# Shaping a nanobody against a DUF1858 domain

The starting design is a 120-residue nanobody that sits against a mostly helical patch of a DUF1858 domain-containing protein from Paenibacillus.

Target: MNKTLDLTKTVFDLCATDPEIIRIMQSLGFEQIANPVLLNTAGRIMTIPRGAKARGIDMDVIMDTFEREGYHVIGKEGNRNE

Starting nanobody: QVQLQESGGGLVQPGGSLRLSCAASGSDISKWPVGWYRQAPGKQREQVATIFDDGDTLYADSVKGRFTISRDNAKNTVYLQMNSLKPEDTAVYYCNALRFYRTGSVTMSWGQGTQVTVSS

Predicted structure:
Amino acid sequence: MNKTLDLTKTVFDLCATDPEIIRIMQSLGFEQIANPVLLNTAGRIMTIPRGAKARGIDMDVIMDTFEREGYHVIGKEGNRNE
Amino acid sequence: QVQLQESGGGLVQPGGSLRLSCAASGSDISKWPVGWYRQAPGKQREQVATIFDDGDTLYADSVKGRFTISRDNAKNTVYLQMNSLKPEDTAVYYCNALRFYRTGSVTMSWGQGTQVTVSS
């Protein structure tokens, strides 16, 4: 069963459910994500796409990294299957 | 180095309205996510409303339809219009600004807080 990364969820919700996401996001340059103060405040309003935009990181790079780690990525631009 | 100053808190009856202001100095916050958090005695600080650089907003479920966040970039100020206030809205309200640096660092700046009390 593949793990799922839902891009519509907040960073807090993703990391609370699956702490491995913290490690992967750190490898992508999001080192502050492990700070519990920031995770409990900024993380409750941020999503991965918003963080990528703020950092200027291509979402394709992020999605490829998570897929390589075994995640099925959903929620990118709404319903991709159309 | 940004300083945030909240104002507009006070004592109000249930059903009343207040407008909070968060004035920023030292840096232009027009491209920063800016928001309001609140903390009641014995509770953890919680997100209330946030306005993003593109104008998108995010509200806590408990305040949707009653609170409106807005931004006046000419005044470097963010507002929270609070309508239909309830006793459970009683808290210290803090303004918060997030700054993202090219290096990947993220910083948070907090105001000193303004007390909102909703009581008969």
């Amino acid at each position: 069963m593949n793990k799922t990364l839902d891009l519509t969820k907040t960073v807090f919700d993703l990391c609370a459910t699956d702490p491995e996401i913290i490690r992967i996001m750190q490898s992508l340059g999001f080192e502050q994500i492990a700070n519990p103060v920031l995770l409990n405040t900024a993380g409750r309003i941020m999503t991965i796409p918003r963080g990528a935009k703020a950092r200027g990181i291509d979402m394709d790079v992020i999605m490829d990294t998570f897929e390589r780690e075994g995640y099925h990525v959903i929620g990118k631009e709404g319903n991709r299957n159309e | 180095q940004v300083q945030l100053q909240e104002s507009g808190g006070g004592l109000v009856q249930p059903g009343g309205s207040l407008r909070l202001s968060c004035a920023a100095s030292g840096s232009d916050i027009s491209k920063w996510p800016v928001g309001w958090y609140r903390q009641a005695p014995g509770k953890q600080r919680e997100q209330v409303a946030t306005i993003f650089d593109d104008g998108d907003t995010l509200y806590a479920d408990s305040v949707k339809g009653r609170f409106t966040i807005s931004r006046d970039n000419a005044k470097n100020t963010v507002y929270l219009q609070m309508n239909s206030l309830k006793p459970e809205d009683t808290a210290v309200y803090y303004c918060n600004a997030l700054r993202f640096y090219r290096t990947g660092s993220v910083t948070m700046s907090w105001g000193q807080g303004t007390q909102v009390t909703v009581s008969s």

Every structure and binding effect here is computed, not measured. Numbering runs sequentially along each chain, without an antibody scheme.

The binder surrounds target I45 with framework Q47, CDR2 residues T50, F52 and L58, and CDR3 residue L98. Its D56 forms a salt bridge with target R50, while F100, V106 and M108 extend CDR3 across neighboring helical surface. All replacements are in the binder, and each design is compared with the parent sequence, the best so far.

## Design 1

Is it true that L98K with F100V would leave binding unaffected?

Result: No, predicted binding drops sharply. In the parent, L98 covers target A42 and I45, and F100 covers target M46 and A54. The variant has no reliable placement, perhaps because lysine brings charge onto a nonpolar patch while valine shortens CDR3's reach.

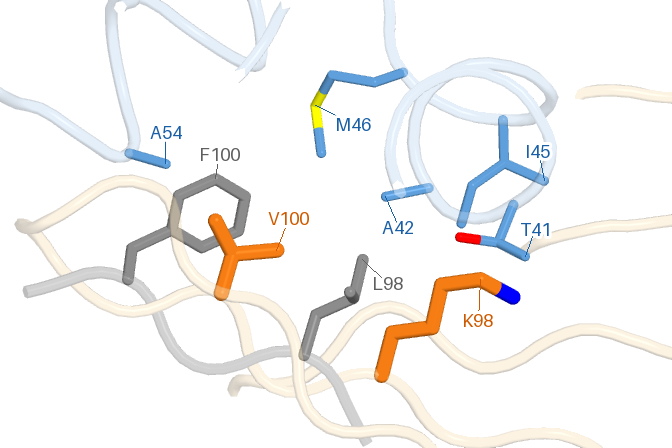
L98K and F100V near target A42, I45, M46 and A54, with old side chains gray, new ones orange and target residues blue. Throughout, dashed lines are the polar contacts of just the one model drawn; the text goes by what most predictions agree on, which may be fewer bonds.

## Design 2

Do F52L, L58Y and S105G give better affinity than the parent has?

Result: No, poorer predicted affinity. Two residues lying against target I45 change shape, and CDR3's S105, which only grazes target Q32, loses its side chain. With the binding arrangement uncertain, no single cause stands out.

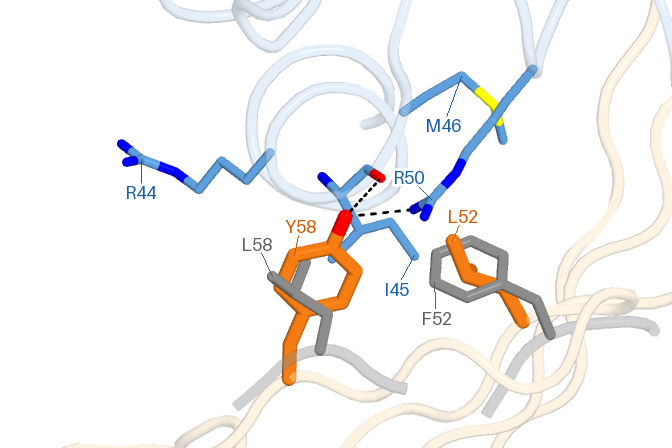
F52L and L58Y near target R44, I45, M46 and R50.

## Design 3

How would you rate L58E with L98G?

Result: Very harmful, most likely. Both leucines touch target I45, and the model cannot settle this variant on the target. Glutamate adds charge, while glycine probably leaves a gap over target A42 and I45.

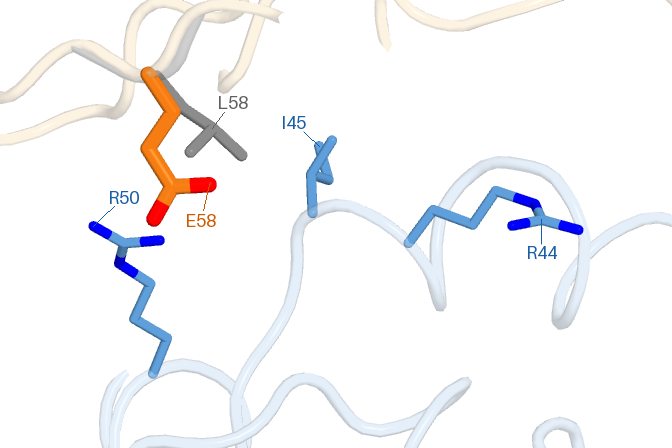
L58E, overlaid on the parent's pose, near target R44, I45 and R50.

## Design 4

Do F52D and D53N raise, lower or preserve binding?

Result: They greatly lower predicted binding. F52 spans target I45 and R50, whereas D53 only brushes target K53. No dependable complex emerges, suggesting that a charge complementary to arginine may not replace the ring's broad surface.

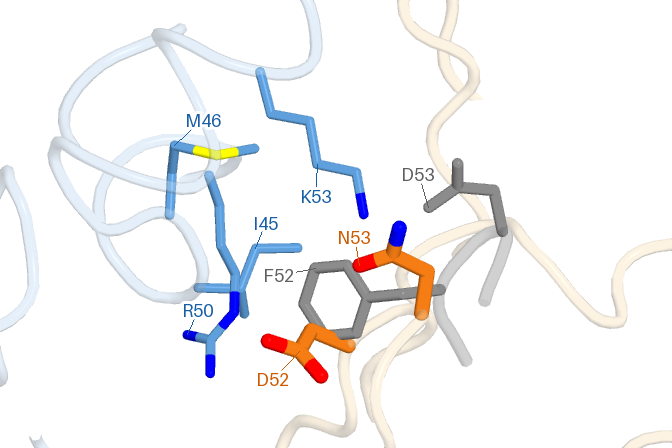
F52D and D53N near target I45, M46, R50 and K53.

## Design 5

Do D56A and F100L compromise recognition?

Result: No, predicted recognition improves. Alanine gives up the salt bridge to target R50, while leucine keeps the nonpolar contacts with target M46 and A54. Binder V106 gains target Q32, and M108 gains target A42, so CDR3 may sit more snugly. Both replacements carry forward.

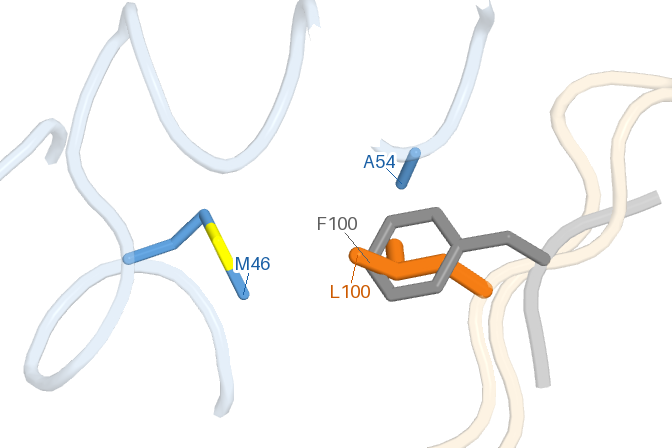
F100L beside target M46 and A54.

## Design 6

Quick check on W32Y, T103S and T107E: gain, loss or wash?

Result: A predicted gain. Binder positions 32 (CDR1) and 107 (CDR3) make no lasting target contact before or after, and 103 still just skims target R55. Binder L100, however, shifts from target M46 toward G51 and R55, hinting at an indirect effect on the loop. All three carry forward.

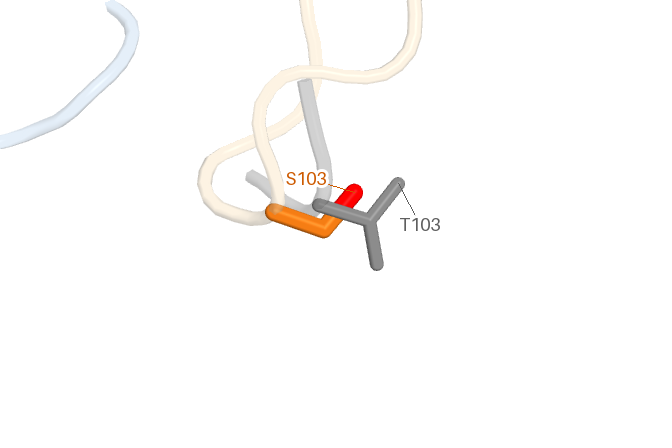
T103S, with no target residue close enough to draw.

## Design 7

Would F52N, D54Y and G104K leave binding unaffected?

Result: No, computed binding falls steeply. The parent holds target R50 with F52's ring and a salt bridge from D54. Both go, and lysine adds positive charge near target R55. Any of these could explain why no convincing placement appears.

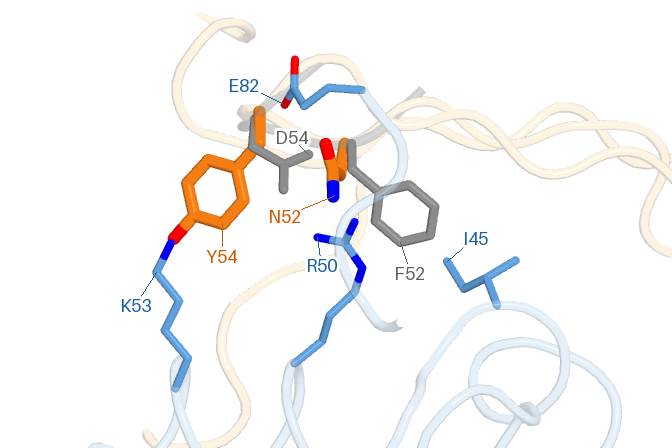
F52N and D54Y, overlaid on the parent's pose, near target I45, R50, K53 and E82.

## Design 8

Do F52M, D53G and S103Q give better affinity than the parent has?

Result: No, much poorer predicted affinity. D53 and S103 make only marginal contacts, with target R50 and R55 respectively. The complex is unresolved, possibly because flexible methionine fits less well than F52's flat ring, or because glycine loosens CDR2.

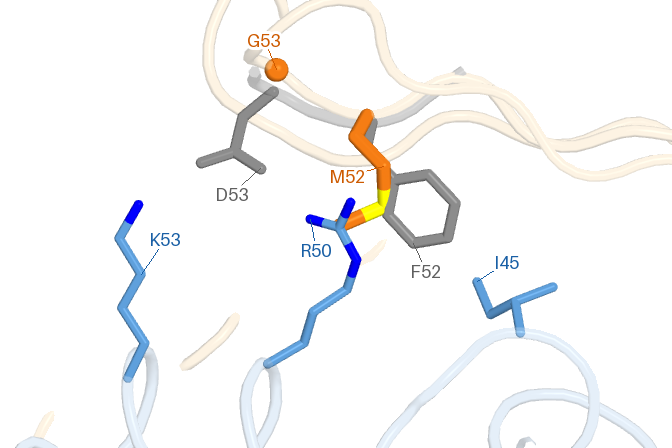
F52M and D53G, overlaid on the parent's pose, near target I45, R50 and K53.

## Design 9

How would you rate T50V, A56R and L58H?

Result: Strongly harmful, by prediction. Two CDR2 contacts with target I45 change, and arginine replaces an alanine close to target R50. Like charges may repel, but there is no trustworthy pose to confirm it.

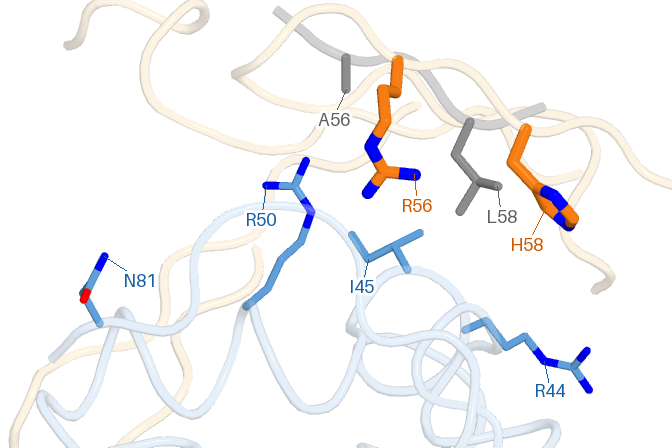
A56R and L58H near target R44, I45, R50 and N81.

## Design 10

Do L58D, R102S and G104A raise, lower or preserve binding?

Result: They lower modelled binding considerably. Aspartate loses leucine's contact with target I45. Serine keeps a backbone hydrogen bond to target R55 but loses the packing that arginine supplied, and A104 adds only glancing contacts. Binder L100 slips from target G51 and R55 back toward M46. A weaker hold around target R55 plausibly contributes.

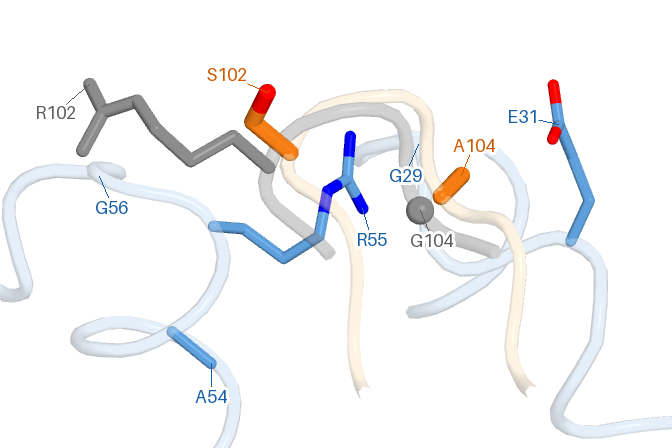
R102S and G104A near target G29, E31, A54, R55 and G56.

## Design 11

Do T50L and S105R compromise recognition?

Result: Yes, severely, in the prediction. Leucine enlarges a side chain against target I45, while arginine adds bulk and charge at a CDR3 position with no steady contact in the parent. The variant's placement is unreliable, leaving the cause open.

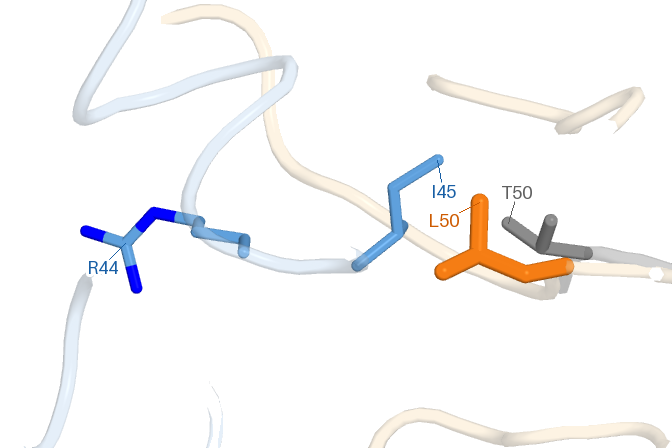
T50L, overlaid on the parent's pose, near target R44 and I45.

## Design 12

Quick check on P33V with T50L: gain, loss or wash?

Result: A large predicted loss. CDR1's P33 lightly touches target I45, and T50 rests against it. Nonpolar replacements look chemically suitable, yet no firm pose forms, and the parent's contacts do not explain why.

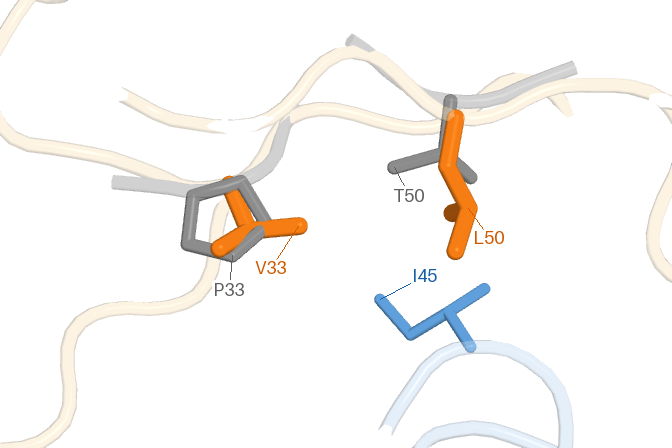
T50L and P33V, overlaid on the parent's pose, near target I45.

## Design 13

Would T50M, F52E and R102Q leave binding unaffected?

Result: No, expected binding drops a long way, with no clear docking position. Two contacts with target I45 change, one becoming charged, and the arginine lying along target R55 shortens. Both ends of the interface may suffer.

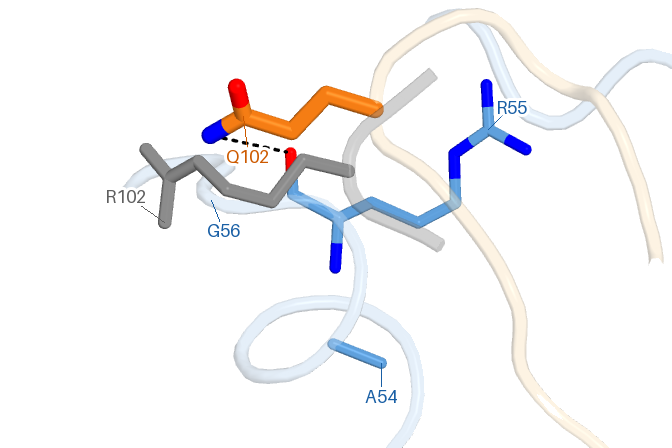
R102Q near target A54, R55 and G56.

## Design 14

Do S103A and V106Y give better affinity than the parent has?

Result: No, poorer computed affinity. Position 103 remains marginal, and tyrosine keeps valine's contacts with target Q32 and L38. Binder M108 loses target L38, though, and L100 loses target G51. The larger ring may displace its CDR3 neighbors.

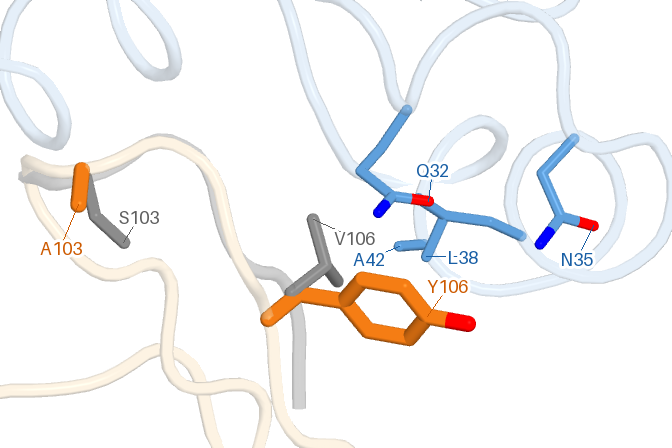
V106Y and S103A near target Q32, N35, L38 and A42.

## Design 15

How would you rate P33L, A56D and M108L?

Result: Very harmful, most likely. L33 gains packing against target I45, and D56 restores its salt bridge to target R50. But L108 keeps only target T41, where methionine also reached L38 and A42. The new contacts apparently fail to offset the lost coverage.

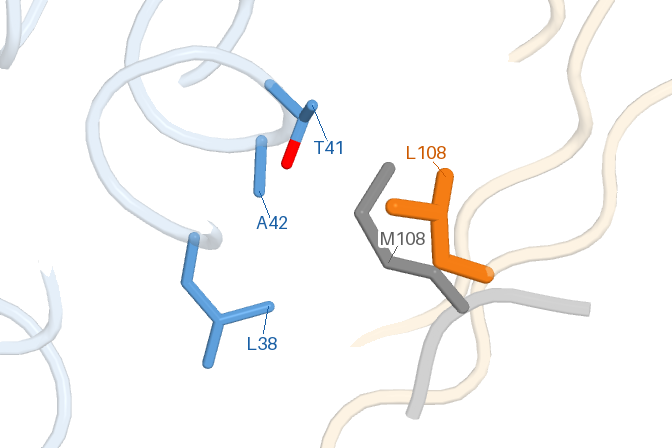
M108L near target L38, T41 and A42.

## Design 16

Do P33V, T50L and L58K raise, lower or preserve binding?

Result: They raise predicted binding, and all three are kept. V33 and L50 both press against target I45, while K58 leaves it and grazes target T10. Binder Y37 loses a hydrogen bond to target T41's backbone, Q47 loses target I45, and V106 loses target Q32.

Only L58K separates this from design 12, so it makes the difference in this background. Perhaps lysine swings aside and leaves room for L50.

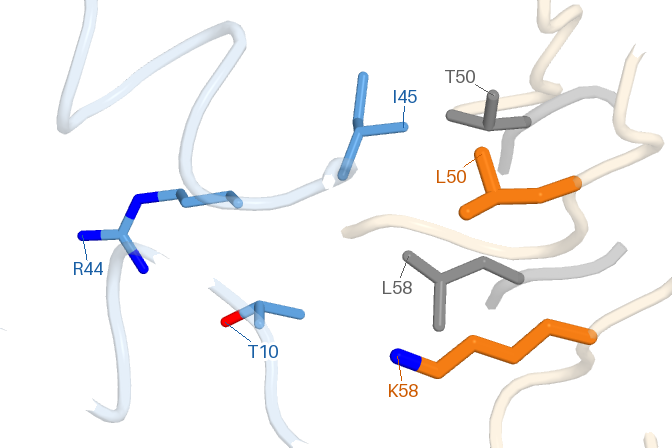
L58K and T50L near target T10, R44 and I45.

## What the target wants

Design 16 is the best overall, combining W32Y, P33V, T50L, D56A, L58K, F100L, T103S and T107E. Its predicted binding is far better than the start's, with moderate confidence in the interface.

Final nanobody: QVQLQESGGGLVQPGGSLRLSCAASGSDISKYVVGWYRQAPGKQREQVALIFDDGATKYADSVKGRFTISRDNAKNTVYLQMNSLKPEDTAVYYCNALRLYRSGSVEMSWGQGTQVTVSS

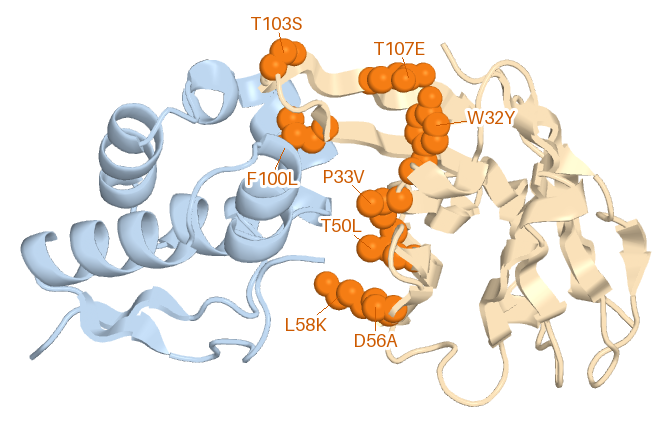
The final complex, with the target pale blue, the binder pale orange and side chains changed from the start as orange spheres.

The predictions favor a nonpolar cluster around target I45, built from binder V33, L50, F52 and L98, with the V33/L50 pair succeeding only alongside K58. They favor phenylalanine at 52 and acidic D54 against target R50, while a salt bridge from binder position 56 appears dispensable.

In CDR3, they favor L100 against target G51, A54 and R55, and the long R102 along target R55. Compact V106 covers target L38, and flexible M108 covers target T41 and A42.

Designs that replace F52 or L98, put acid at 58, shorten R102, enlarge V106 or exchange M108 for leucine all fare worse in the predictions. Each also carries other replacements, so treat these as changes to avoid provisionally, and judge every side chain together with its neighbors.